Mutations in a helical minibinder against a type I restriction enzyme R protein N-terminal domain-containing protein

The starting design was a 65-residue minibinder whose three helices lay against a helix and neighbouring strands of its target, a type I restriction enzyme R protein N-terminal domain-containing protein. All structures, and all gains, losses and ties described here, were computed rather than measured.

Target sequence: MQTLNFPTYEFRFKNNENKRYIFDMIRKKFVVLTPEEWVRQHVVHFLLQDRKYPQSLMSVERRIQVNHLTKRYDIVIYRPDGSIFLVVECKAPQVAITQEVFDQIARYNLTLKSENLMVTNGLQHIFYQIDYHRKAYIFLRELPYFYPQNENQKNMTNL

Starting binder sequence: MNYATALMELIANFIRFLKDPSEEAYEDLNRAMRRFQSLPGLSDEEMQRLMREVFRAMERIAREQ

Predicted structure:
């Protein structure tokens, strides 16, 4: 397995019919281990363990209708009111993520209206927000907390 | 300033930020983004055409590396 720019996590693996599988704790099943799935599972663990995002509000590979089209998103984090807090797009490590960012800029991502966005190939990570009023993208140095923090000293692993 | 020039500057800053995500690189990237977004709006189709051209240029650069 390729080493990614994430902390080390404990994964569950299984082999079946000459394929390797990795356990997805959100979908609660083993899925075929591909380079992109390797990245996706690291993001899942990072969000749960290092950012304390609530597991019950996370979905993986969910289909969402956008502008009369159905699109599958890799990871979506909801707020309890049903609005979207974070959308993550995962790519295999060999894929340059600059194209994904510019594709999203070109569309302005107006119909999904996520508060935060993340694109990653497991080696490089891009975090950003969209000011929907000004149609402007704002790059972030780190992923924000999900809950308002009452701790003045944040102890977060940065990527 | 035309869109191609502004977009190439944005790409250059983005690549630098990915290599070294320092505070300065972050500020430069966001400045370049604001500059690009301040240009008169393009239709979705025009923007997609420009992005394809940029993507092809970036692929050529990556192959030369």
């Amino acid at each position: 397995m390729q080493t990614l720019n994430f902390p080390t996590y404990e994964f569950r693996f299984k082999n079946n019919e000459n394929k390797r599988y990795i356990f997805d704790m959100i979908r609660k099943k083993f899925v075929v281990l591909t380079p992109e799935e390797w990245v996706r599972q690291h993001v899942v663990h990072f969000l749960l363990q290092d950012r304390k995002y609530p597991q019950s509000l996370m979905s993986v590979e969910r289909r969402i209708q956008v502008n009369h089209l159905t699109k599958r998103y890799d990871i979506v984090i909801y707020r309890p009111d049903g609005s979207i807090f974070l959308v993550v797009e995962c790519k295999a490590p060999q894929v340059a993520i600059t194209q994904e960012v510019f594709d999203q800029i070109a569309r302005y991502n107006l119909t999904l209206k996520s508060e935060n966005l993340m694109v990653t190939n497991g080696l490089q990570h891009i975090f950003y927000q969209i000011d929907y009023h000004r149609k402007a993208y704002i790059f972030l140095r780190e992923l924000p907390y999900f809950y308002p923090q009452n701790e003045n000293q944040k102890n977060m692993t940065n990527l | 300033m035309n869109y191609a020039t502004a977009l190439m500057e944005l790409i250059a800053n983005f690549i630098r930020f990915l290599k070294d995500p320092s505070e300065e690189a972050y500020e430069d990237l966001n400045r370049a983004m604001r500059r690009f977004q301040s240009l008169p709006g393009l239709s979705d189709e025009e923007m997609q055409r420009l992005m394809r051209e940029v993507f092809r240029a970036m692929e050529r650069i990556a192959r030369e590396q």

In the binder's first helix, Leu7, Leu10 and Ile11 gathered around target Phe102, while Phe14, Phe17 and Leu18 met target Ile126. The second helix followed the target strand bearing Tyr137 and Phe139, and the third lay along the target helix from Thr98 to Ala106. Each mutant was made from, and compared with, the best design so far, called the incumbent. All mutations were in the binder.

Under the mutations glutamate 23 to aspartate and glutamine 48 to leucine, the predicted interface became weaker. Glu23 had formed a salt bridge with target Arg141, and Gln48 had rested on target Ala106. The mutant could not be placed reliably, so its contacts offered no explanation, and the starting design was retained.

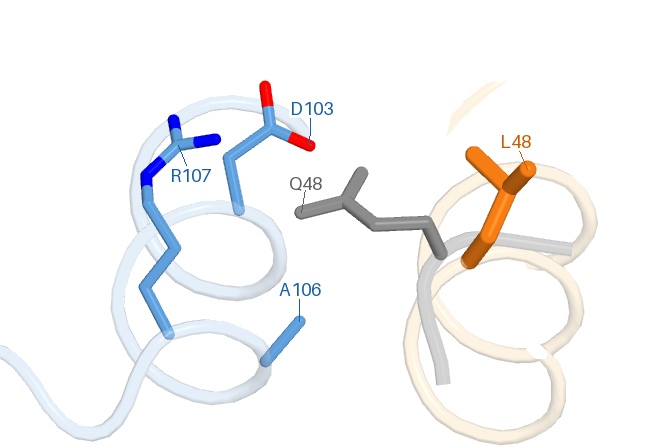
Glutamine 48 to leucine, overlaid on the earlier pose, with the old side chain gray, the new one orange and target Asp103, Ala106 and Arg107 blue. Each close-up shows one of several predicted models, with close polar atoms joined by dashes; the text goes by what most predictions agree on, which may be fewer bonds.

When the binder carried phenylalanine 17 to valine and glutamate 23 to aspartate, its predicted affinity rose. Val17 gave up the phenylalanine's contact with target Ile126, while the shorter Asp23 kept the salt bridge to target Arg141. Binder Asn30 gained packing against target Ile138, suggesting that the second helix had settled differently on the strand. Both mutations were carried forward, their contributions unresolved.

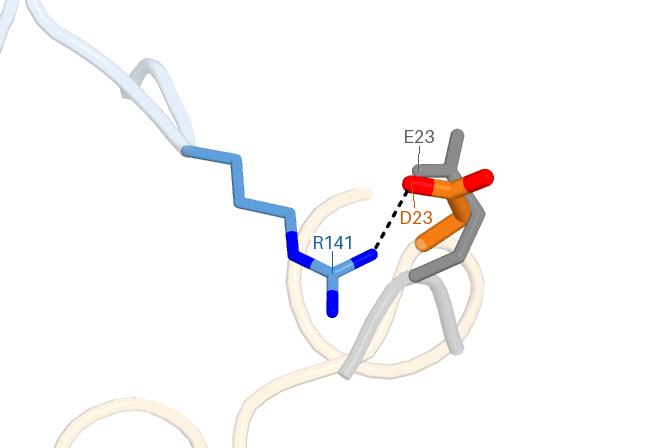
Glutamate 23 to aspartate, beside target Arg141.

Glutamine 48 to leucine, methionine 51 to leucine and glutamate 59 to aspartate were modelled together, and appeared to enhance binding greatly. Position 48 went from grazing target Ala106 to lying against target Phe102, where Leu51 made lighter contact than the methionine had. Asp59 exchanged a marginal contact with target Gln99 for a hydrogen bond to Thr98. Binder Met47 and Met58 also gained packing, on target Tyr137 and Thr98 respectively. The third helix may have fitted better as a whole, and all three mutations entered the incumbent.

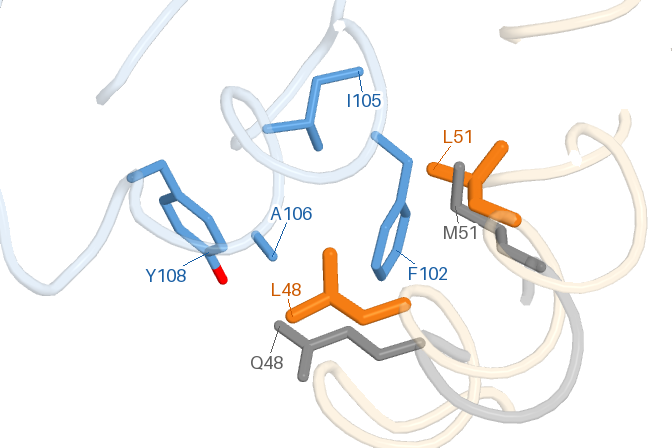
Glutamine 48 and methionine 51 to leucine near target Phe102, Ile105 and Ala106, with the old binder overlaid on the new pose.

Methionine 47 to glutamate, applied to this design, yielded a binder predicted to be tighter. Met47 had leaned on target Tyr137, whereas Glu47 only brushed it, so the contacts did not explain the gain. A charged side chain may simply have suited a partly exposed position. The mutation was kept.

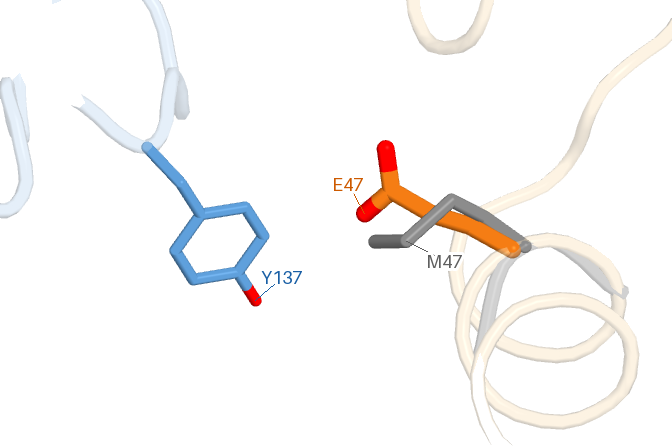
Methionine 47 to glutamate, beside target Tyr137.

For phenylalanine 55 to valine, the computed verdict was far worse. The ring had lain against target Thr98, Val101 and Phe102; valine touched Thr98, Gln99 and Phe102 but no longer reached Val101. Binder Arg52 lost its packing on target Phe102, although binder Phe14 gained some there. The small, branched side chain probably could not fill the ring's space, and Phe55 stayed.

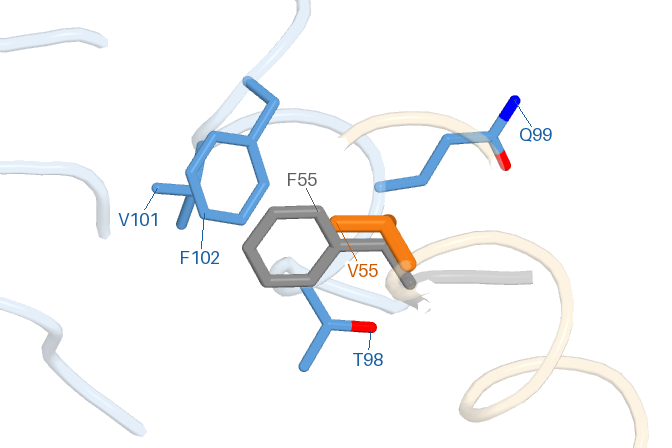
Phenylalanine 55 to valine, among target Thr98, Gln99, Val101 and Phe102.

As a result of aspartate 23 to glutamate and glutamate 47 to methionine, predicted affinity decreased sharply. Glu23 barely reached target Arg141, losing the salt bridge, and Met47 returned to target Tyr137. Restoring methionine undid the earlier gain, and the longer acid may have added to the cost, although glutamate had made this bridge in the starting design. Neither reversion was kept.

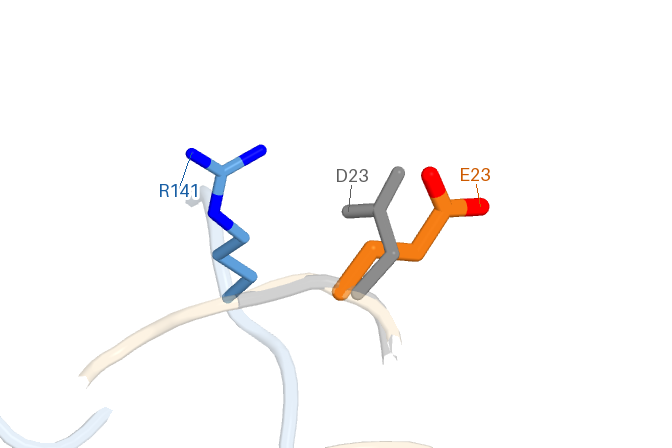
Aspartate 23 to glutamate, beside target Arg141.

Under asparagine 30 to valine and glutamine 37 to isoleucine, the modelled interface became much weaker. Asn30 had hydrogen-bonded to the backbone of target Phe139, and Gln37 to that of target Lys135 and Tyr137. Amide side chains can satisfy the exposed backbone of a strand, which hydrocarbon side chains cannot. That loss was a plausible cause, but no dependable pose was obtained to confirm it, and the mutant was discarded.

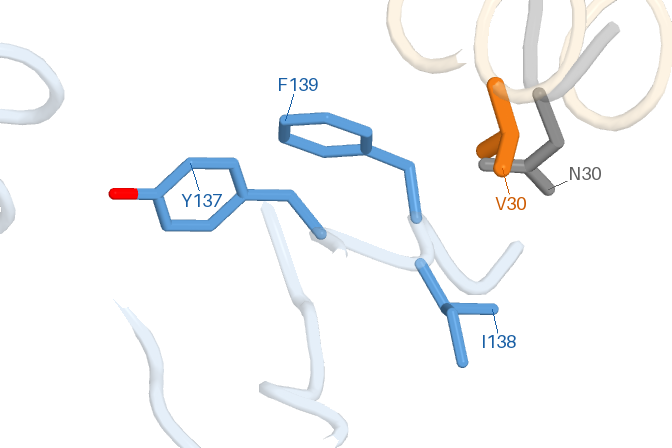
Asparagine 30 to valine, overlaid on the earlier pose beside target Tyr137, Ile138 and Phe139.

When the binder carried methionine 33 to leucine and phenylalanine 55 to tyrosine, its expected affinity fell steeply. Met33 had lain across target Tyr137 and Phe139, and Phe55 against the target helix. The mutant's placement was uncertain. Burying a tyrosine hydroxyl near target Val101 could have been costly, but an effect of Leu33 could not be excluded. The incumbent stood.

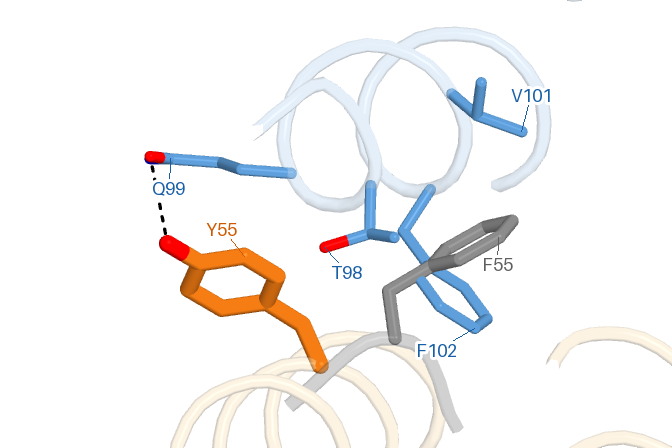
Phenylalanine 55 to tyrosine, among target Thr98, Gln99, Val101 and Phe102.

Leucine 18 to asparagine, tyrosine 26 to phenylalanine and methionine 33 to valine were modelled together, and appeared to leave binding about the same. Phe26 still met target Phe139, Leu140 and Arg141, and Val33 still met target Tyr137 and Phe139, suggesting that neither the hydroxyl nor the long methionine was essential. Asn18 lost the leucine's packing on target Ile97 and Ile126 and only skimmed Gln124. Elsewhere, binder Glu47 and Leu51 gained contacts while Gln37 and Met58 lost some, so opposing effects may have cancelled. The mutations were not adopted.

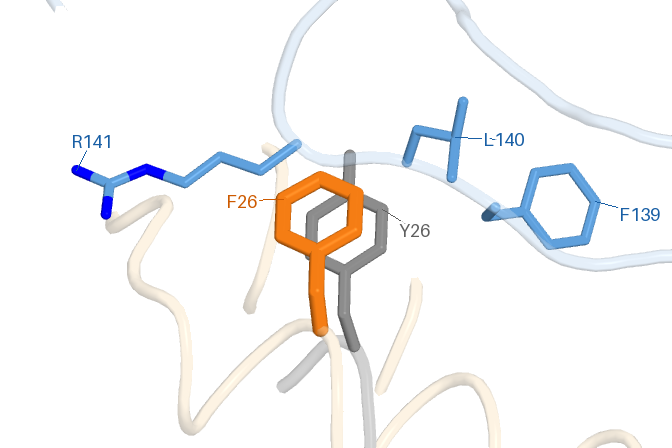
Tyrosine 26 to phenylalanine, against target Phe139, Leu140 and Arg141.

Glutamine 37 to leucine and arginine 52 to leucine, applied to the incumbent, yielded a binder predicted to be far looser. Leu37 still lay on target Tyr137 but could not hydrogen-bond to the strand's backbone. Leu52 scarcely reached target Phe102, against which the longer arginine had packed. Either loss could have mattered, and both mutations were dropped.

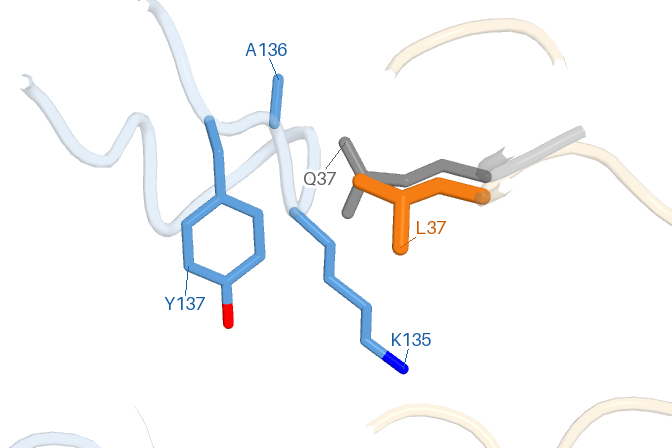
Glutamine 37 to leucine, beside target Lys135, Ala136 and Tyr137.

For tyrosine 26 to glutamate with asparagine 30 to tryptophan, the computed verdict was far worse. The pair removed the ring covering target Phe139, Leu140 and Arg141, and put a bulky indole where a small amide had bonded to the target backbone. Both could have disrupted the fit along the strand, though the mutant gave no trustworthy pose to inspect. It was set aside.

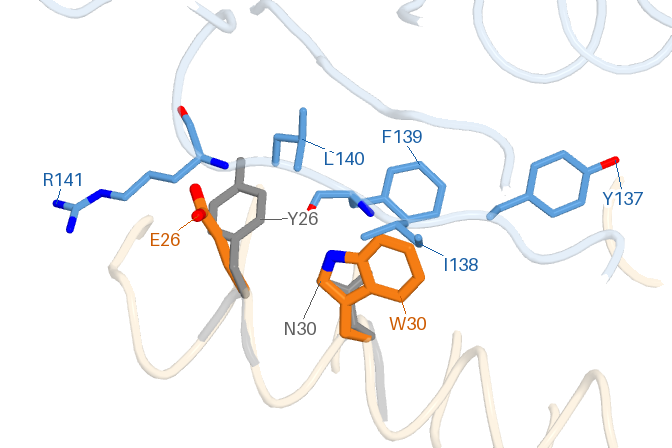
Tyrosine 26 to glutamate and asparagine 30 to tryptophan, overlaid on the earlier pose along target Tyr137 to Arg141.

As a result of arginine 52 to threonine and phenylalanine 55 to leucine, modelled affinity decreased. Thr52 retained only a trace of the arginine's contact with target Phe102. Leu55 held on to target Thr98 and Phe102 but, like valine, missed Val101. Both replacements seemed to lack reach, and the incumbent was unchanged.

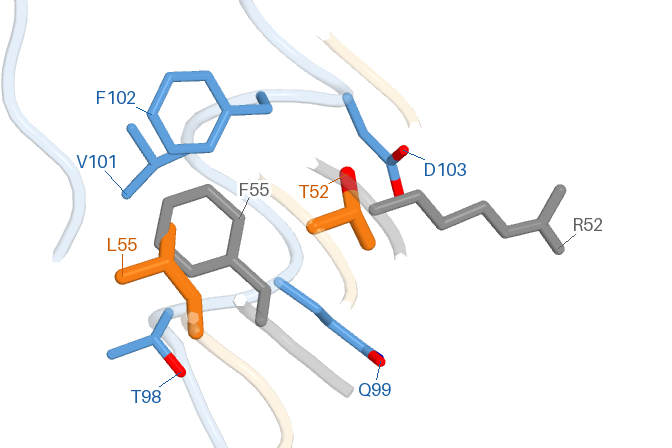
Arginine 52 to threonine and phenylalanine 55 to leucine, near target Thr98, Val101 and Phe102.

Under aspartate 23 to leucine, aspartate 44 to glutamate and aspartate 59 to alanine, the predicted interface became weaker. Leu23 replaced the salt bridge to target Arg141 with packing alone, whereas Glu44 preserved the bridge to target Lys135. Asp59 had only grazed target Ala96 and Thr98 in the incumbent, and Ala59 still grazed Thr98. The lost charge pair was the most evident suspect, but it was not tested alone. None of the three was retained.

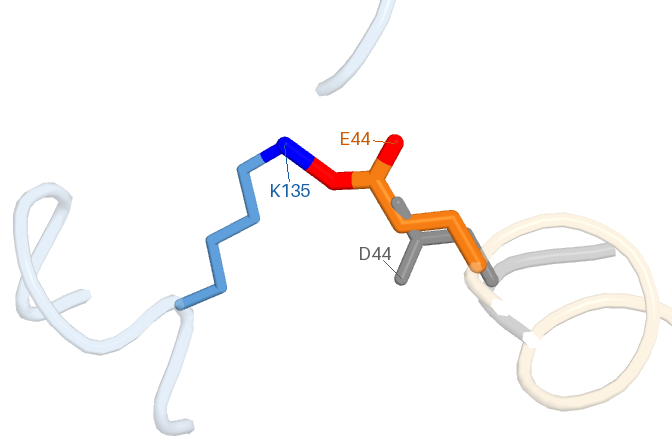
Aspartate 44 to glutamate, beside target Lys135.

When the binder carried leucine 18 to valine and leucine 48 to phenylalanine, its computed affinity fell. Val18 withdrew from target Ile97 and Ile126, leaving a faint contact with Gln124. Phe48 met target Phe102 as well as Ala106, where the incumbent's leucine had rested. The ring either failed to offset the loss at position 18 or was itself unfavourable, and the mutant was rejected.

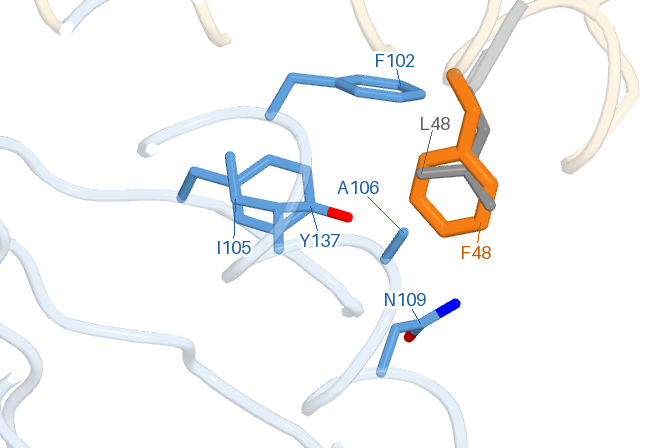
Leucine 48 to phenylalanine, near target Phe102, Ile105, Ala106, Asn109 and Tyr137.

Alanine 4 to glutamine and threonine 5 to glutamate were modelled together, and appeared to leave binding essentially unaffected. Neither position made a lasting contact with the target before or after, which probably explained the tolerance. The incumbent remained in place.

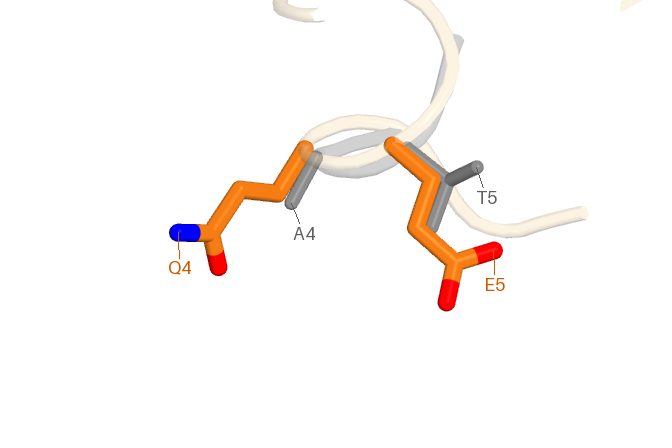
Alanine 4 to glutamine and threonine 5 to glutamate, with no target residue near enough to draw.

Leucine 18 to methionine and alanine 62 to leucine, applied to the incumbent, yielded a binder predicted to be tighter. Met18 kept the contact with target Ile126 and traded Ile97 for Gln124, while Leu62 just reached target Thr98, where alanine had made no persistent contact. The longer nonpolar side chains may have extended the covered surface, though neither could be credited alone. Both were kept.

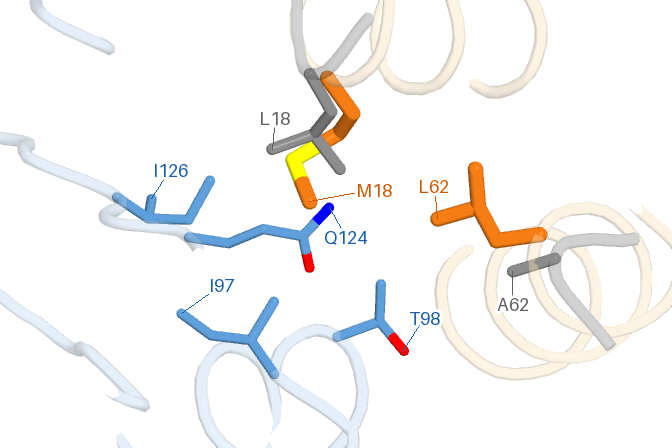
Leucine 18 to methionine and alanine 62 to leucine, near target Ile97, Thr98, Gln124 and Ile126.

This mutant was the best design overall, with a confidently modelled interface and predicted binding far better than that of the start. Its new residues were Val17, Met18, Asp23, Glu47, Leu48, Leu51, Asp59 and Leu62.

Final binder sequence: MNYATALMELIANFIRVMKDPSDEAYEDLNRAMRRFQSLPGLSDEEELRLLREVFRAMDRILREQ

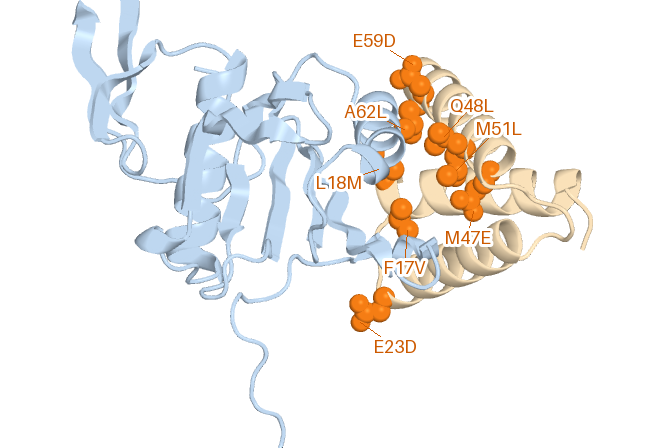
The whole final complex, with the target pale blue, the binder pale orange and the side chains that differ from the start as orange spheres.

Along the target strand, the predictions favoured binder amides at positions 30 and 37 to bond with the backbone, an aromatic ring at 26, and nonpolar side chains at 14, 29 and 33 around target Phe139. Acids flanked this stretch, with binder Asp23 paired to target Arg141 and Asp44 to target Lys135. Against the target helix, they favoured phenylalanine at binder position 55, supported by Leu51 and Arg52 on target Phe102 and by Met58 and Asp59 at target Thr98. Glutamate was preferred to methionine at 47, and methionine at 18, over target Ile126, did well together with leucine at 62.

The changes to avoid, by the same predictions, were shrinking Phe55, replacing the two amides with hydrophobic residues, exchanging the ring at 26 for an acid, shortening Arg52 and removing the charge at 23. Only the preferences at 47 and 55 rested on single mutations; the others were inferred from combined mutations or from modelled contacts.